# Designing a minibinder for a bacterial nucleotidyltransferase domain

The target was a bacterial nucleotidyltransferase domain-containing protein, possibly represented by just one domain. Its site spanned helices, a strand and adjoining loops.

Target sequence: MRSTHYSEFKKAWCKRKKQEEEALKKRQSLLFKRVRKCALELKKLGAKRVILFGSLATGRFRKDSDVDIAVEGLSAKAYFKALGIVEEILDDIPFDLVDLREALPSVVERIKKEGIIID

Starting 87-residue minibinder: GKARNKELADRFLAAVKKSLTDAQLEELKGKTDFEKVKFFKEQVDLFEEAVKSDDPKEEARKYRRKAISDPLQQSGYIAFKQYKQLQ

Computed backbone of the complex, before any changes:
Amino acid sequence: MRSTHYSEFKKAWCKRKKQEEEALKKRQSLLFKRVRKCALELKKLGAKRVILFGSLATGRFRKDSDVDIAVEGLSAKAYFKALGIVEEILDDIPFDLVDLREALPSVVERIKKEGIIID
Amino acid sequence: GKARNKELADRFLAAVKKSLTDAQLEELKGKTDFEKVKFFKEQVDLFEEAVKSDDPKEEARKYRRKAISDPLQQSGYIAFKQYKQLQ
């Protein structure tokens, strides 16, 4: 009797955990698509390279994680326009847009180590 | 002390100014160095408070949207980003 209730509890727990993992993977796929759209628009503004870094790039993405994007070659005049475009594409998703020209050398090295270049 | 605080304030101000466009710098020309540091510190405090709010995503969106077309607000947002790097 107790083992029957335990078995049903374990089965339901495993099913819920699998659904949560599938939902997170689906969200990651959606976010990669939005990041690719961001990269296209940033390149139209003159960005030479767009780099995804942080938890989405390293596979440590969680439901409450930010989207971290670095840009290389974007002019200082274009940065705030770029910020607005990324804001619109990512909508309610928190993000950071890092201009590699103003980043400290240690931040640049971290991005080079973790980052995924987005074509 | 007071000398150390002035040195830190001068370094912060220099880092922010290095990151500004001419249009953003022009918005600051009427301010003394003391007034510039005070303004930037106020902006840093506002952004930090927004991150701690009940709806930090919406508050951050509001601040970013204000900065898109306002060079003075742009300088404040840049000051926040420079402050975060120096931490």

All structures and outcomes here were predicted rather than measured, and real binding may differ. Every edit was made in the binder, starting from the working design, meaning the best so far, against which it was then compared.

## Helix 5 and its neighbors

The first design changed glutamine 74 to asparagine and phenylalanine 80 to tyrosine, and was disfavored by the calculation. Gln74 had rested against target Phe80, while the binder's own Phe80 had no stable target contact. The variant could not be placed reliably, so its contacts offered no explanation.

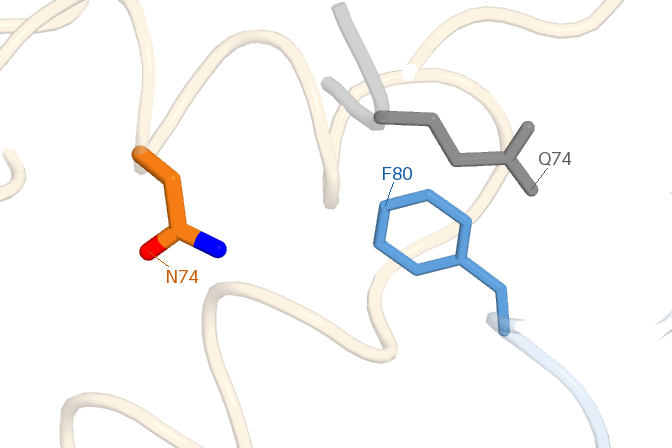
Glutamine 74 to asparagine, overlaid on the earlier pose near target Phe80, with the old side chain gray, the new one orange and the target blue. The close-ups each come from a single predicted structure, whose polar contacts are dashed; the discussion ignores those that don't recur across predictions.

Changing glutamine 82 to glutamate and glutamine 85 to lysine was predicted to weaken binding. Gln82 had grazed target Glu102, and Gln85 had packed against target Leu104 and hydrogen-bonded to its backbone. An acid beside Glu102 may have been repelled, although the new pose was uncertain.

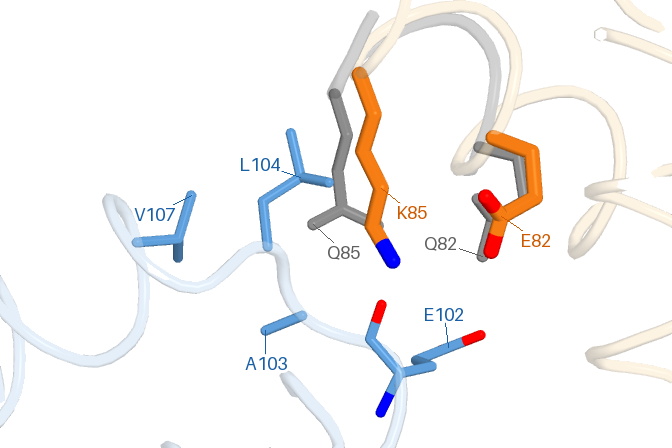
Glutamine 85 to lysine and glutamine 82 to glutamate, overlaid on the earlier pose near target Glu102 and Leu104.

Lysine 57 to arginine, isoleucine 68 to threonine and glutamine 85 to valine were together expected to hurt. Lys57 had touched target Asp92 and Pro94, and Ile68 target Gly84. No dependable pose emerged, but valine's side chain could not have replaced Gln85's hydrogen bond.

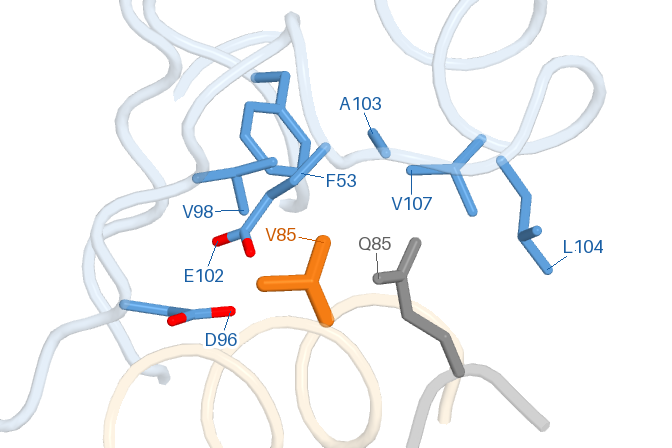
Glutamine 85 to valine, overlaid on the earlier pose near target Leu104 and Val107.

The calculation also disfavored alanine 67 to valine with glutamine 85 to glutamate. Ala67 had sat against target Phe80. Valine adds bulk there, and glutamate lacks glutamine's hydrogen-bond donor, but an unresolved pose left both explanations tentative. The starting sequence remained the working design.

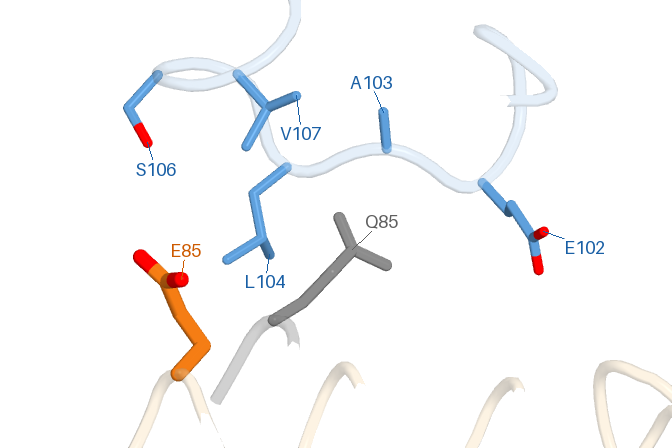
Glutamine 85 to glutamate, overlaid on the earlier pose near target Glu102 and Leu104.

## The target's strand and Phe80 helix

Lysine 38 to proline, glutamate 59 to alanine and lysine 81 to leucine were predicted to strengthen binding greatly, and were carried forward. Lys81 had formed a salt bridge with target Asp96 and a hydrogen bond to the Leu97 backbone; leucine only brushed these residues and target Tyr79. Binder positions 38 and 59 made no stable target contact.

Elsewhere, binder Lys57 gained a salt bridge to target Asp66 and a hydrogen bond to the Asp64 backbone, while binder Ser19 lost its hydrogen bond to target Glu102 and binder Arg61 its salt bridge to target Asp91. The binder may have settled differently, though no single edit could be credited.

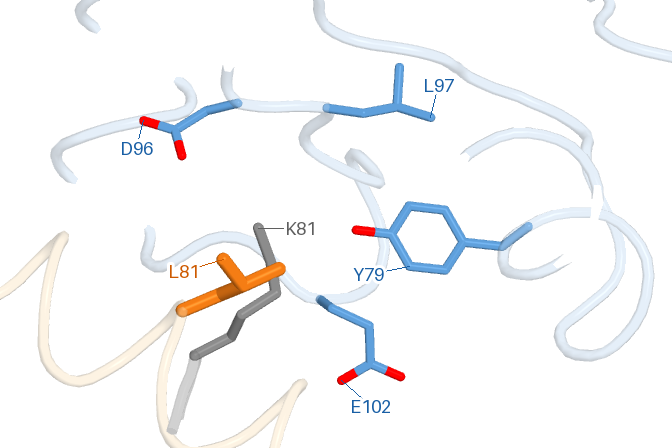
Lysine 81 to leucine beside target Tyr79, Asp96 and Leu97.

Isoleucine 68 to valine with leucine 86 to proline was expected to hurt. Valine still met target Leu83 and added Gly84, but proline only skimmed target Leu104, where leucine had packed. Binder Ile78 and Gln82 also lost contacts with target Glu102, perhaps because proline distorted the end of helix 5.

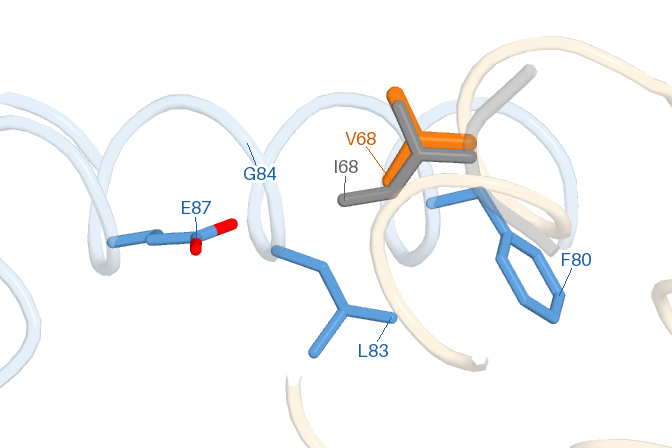
Isoleucine 68 to valine beside target Leu83 and Gly84.

The calculation favored valine 16 to alanine with glutamine 74 to asparagine, and both were kept. Asn74 still lay against target Phe80, and position 16 had no lasting target contact. On binder helix 2, Glu27 now reached target Leu104, while Lys31 met target Glu102 and hydrogen-bonded to the Arg101 backbone. This wider interface may explain the gain. The same asparagine had appeared in a disfavored design, so a combination's outcome need not apply to each edit.

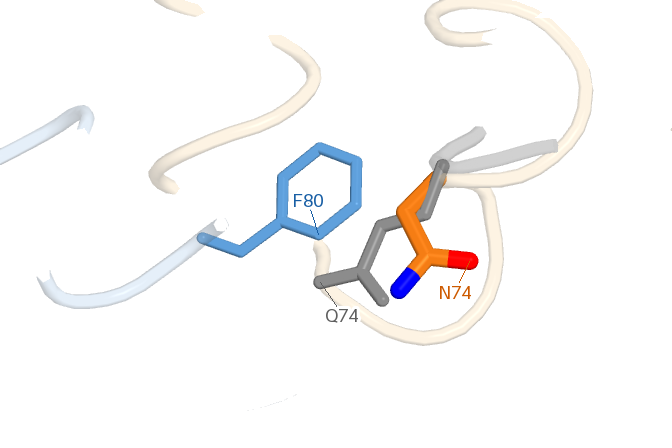
Glutamine 74 to asparagine beside target Phe80.

## Helix 2 and the margins of the interface

Glutamate 27 to glutamine with tyrosine 77 to threonine was predicted to weaken binding sharply. Gln27 only grazed target Leu104 and Ser106. Tyr77 had spanned target Phe80 and Leu83, whereas the smaller threonine reached only Phe80. Binder Arg64, Ala67 and Gln85 also lost packing, although Leu81 gained some against target Tyr79. Poorer coverage of nonpolar surface was a plausible cause.

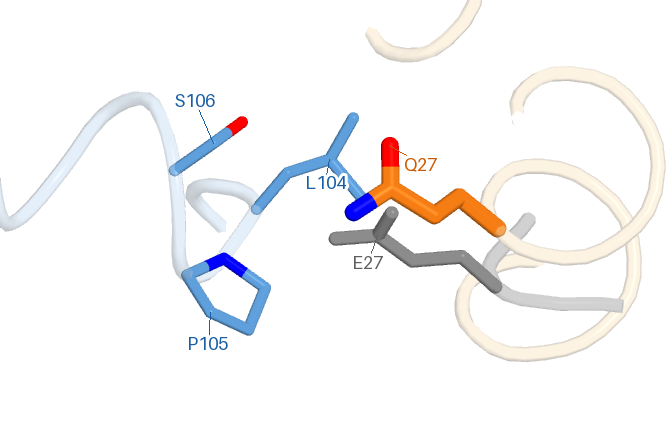
Glutamate 27 to glutamine beside target Leu104, Pro105 and Ser106.

Lysine 29 to valine and glutamate 58 to alanine were together expected to help, and entered the working design. Neither position consistently touched the target before or after, so contacts did not explain the gain.

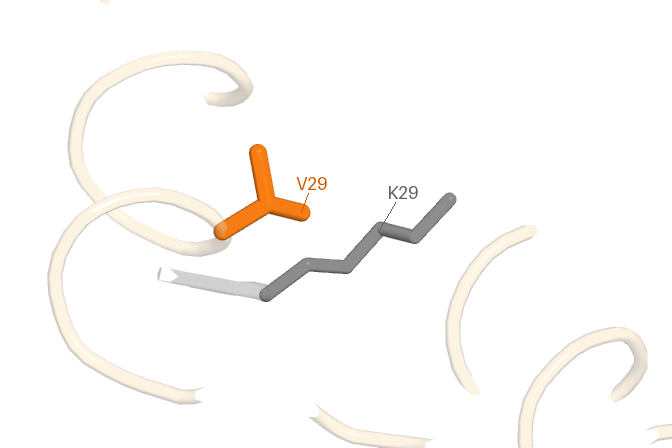
Lysine 29 to valine, with no target residue close enough to show.

Predicted binding was essentially unchanged by valine 29 to leucine, phenylalanine 40 to glycine and asparagine 74 to glutamine, which were not adopted. Positions 29 and 40 stayed off the interface, and either amide at 74 lay against target Phe80, suggesting that both lengths fitted.

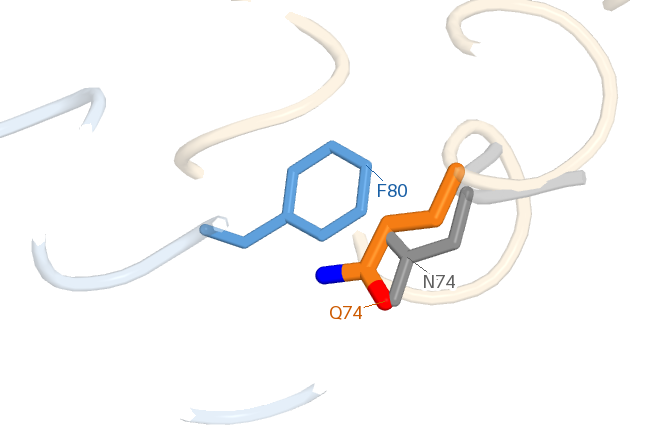
Asparagine 74 to glutamine beside target Phe80.

Threonine 32 to valine with tyrosine 63 to phenylalanine was disfavored by the calculation. Each edit removed a hydroxyl from a position without stable target contact. Binder Glu27 lost packing against target Ser106, while binder Gln82 gained a hydrogen bond to target Glu102, so the effect was probably indirect.

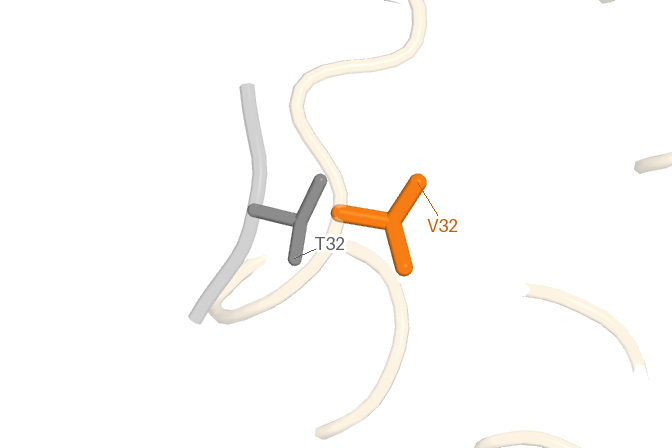
Threonine 32 to valine, with no target residue near enough to draw.

Serine 69 to alanine with glutamine 73 to tyrosine was predicted to strengthen binding, and this became the working design. Neither position engaged the target. Alanine generally suits helices better than serine, but the contacts left the cause open.

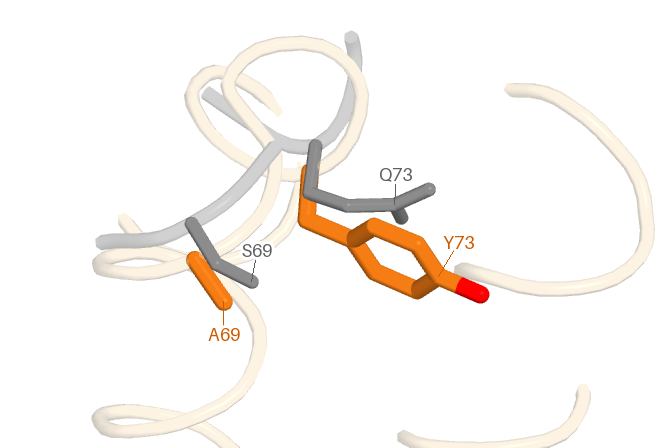
Serine 69 to alanine and glutamine 73 to tyrosine, with no target residue close enough to show.

## Around target Leu104, Asp96 and Phe80

The calculation strongly disfavored glutamate 27 to tryptophan with glutamine 85 to tryptophan. Glu27 had hydrogen-bonded to the side chain and backbone of target Ser106, and Gln85 to the backbone of target Leu104. Trp27 merely packed against Leu104, while Trp85 lay against target Phe53, Asp96, Val98 and Val107. Binder Lys31 gained a salt bridge to target Glu102 but lost its bond to Arg101. The new contacts apparently could not repay the lost hydrogen bonds.

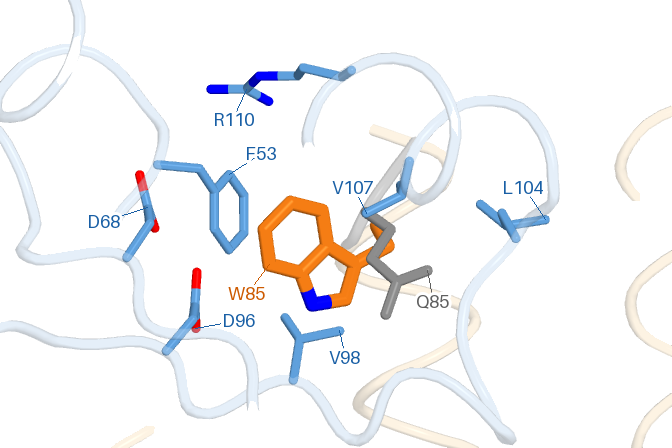
Glutamine 85 to tryptophan among target Phe53, Asp96, Val98 and Val107.

Glutamate 27 to glutamine with glutamine 85 to phenylalanine was likewise expected to hurt greatly. Gln27 kept the bond to the side chain of target Ser106 but lost the backbone bond and nearby packing. Phe85 met the same residues as tryptophan had, without bonding to target Leu104. Again, bonds to the target's backbone seemed to matter more than aromatic bulk.

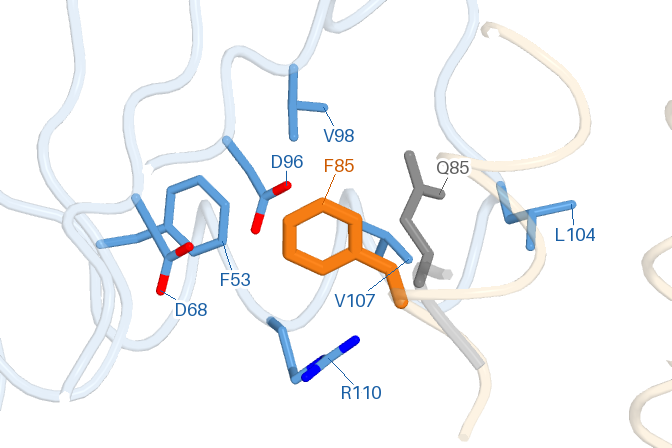
Glutamine 85 to phenylalanine among target Phe53, Asp96, Val98 and Val107.

Arginine 4 to lysine with leucine 81 to phenylalanine was about neutral in the calculation and was not kept. Position 4 had no stable target contact. Phe81 packed along target Asp96, Leu97 and Val98, but binder Lys84 lost its salt bridge to target Asp66 and its packing against Asp96. Gains and losses may have cancelled.

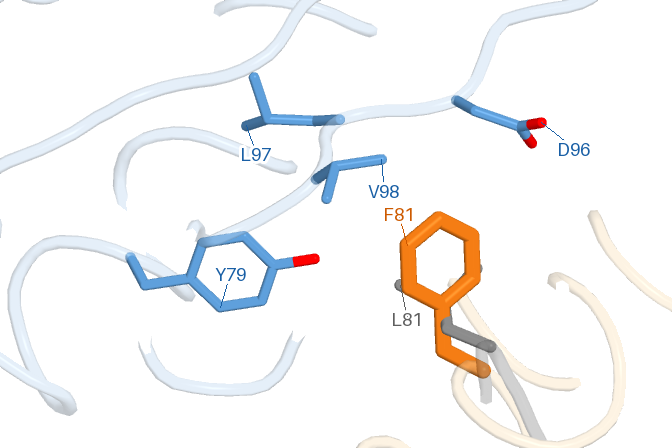
Leucine 81 to phenylalanine beside target Asp96, Leu97 and Val98.

Alanine 67 to glutamate with asparagine 74 to tyrosine was predicted to weaken binding severely. Both original residues had rested against target Phe80. Charge or bulk may have been poorly tolerated beside that ring, but there was no reliable pose to confirm this.

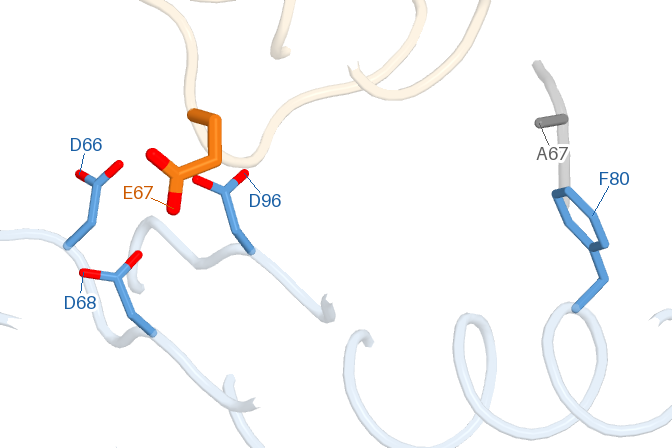
Alanine 67 to glutamate, overlaid on the earlier pose with target Asp66, Asp68, Phe80 and Asp96.

## The whole interface

The best design was the one completed by serine 69 to alanine and glutamine 73 to tyrosine. It also carried Ala16, Val29, Pro38, Ala58, Ala59, Asn74 and Leu81. The calculation strongly favored it over the start and modelled its interface with confidence.

Final sequence: GKARNKELADRFLAAAKKSLTDAQLEELVGKTDFEKVPFFKEQVDLFEEAVKSDDPKAAARKYRRKAIADPLYNSGYIAFLQYKQLQ

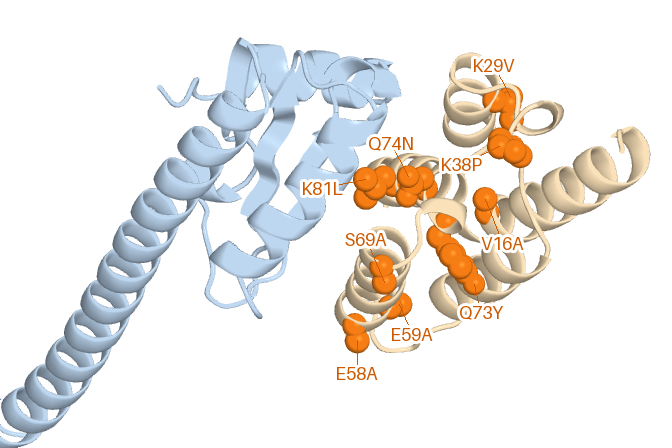
The final complex, with the target pale blue, the binder pale orange and side chains that differ from the start as orange spheres.

The predictions favored a binder that covered the target's nonpolar Phe80 and Leu83 patch with a small Ala67, an aliphatic Ile68, an aromatic Tyr77 and Ile78, alongside an amide at 74. Basic residues met the target's acids: binder Lys57 paired with Asp66, Lys84 with Asp66 and Asp96, and Arg64 and Arg65 with Glu87. Binder Glu27, Lys31, Gln82 and Gln85 hydrogen-bonded to the target backbone from Arg101 to Ser106, while binder Leu86 covered target Leu104. Either leucine or phenylalanine appeared acceptable at binder position 81.

The calculation disfavored designs that replaced binder Glu27 or Gln85, enlarged Ala67, shortened Tyr77 or put proline at 86, though each was tested only alongside other edits. Every favored step preserved those residues and included edits away from the direct contacts.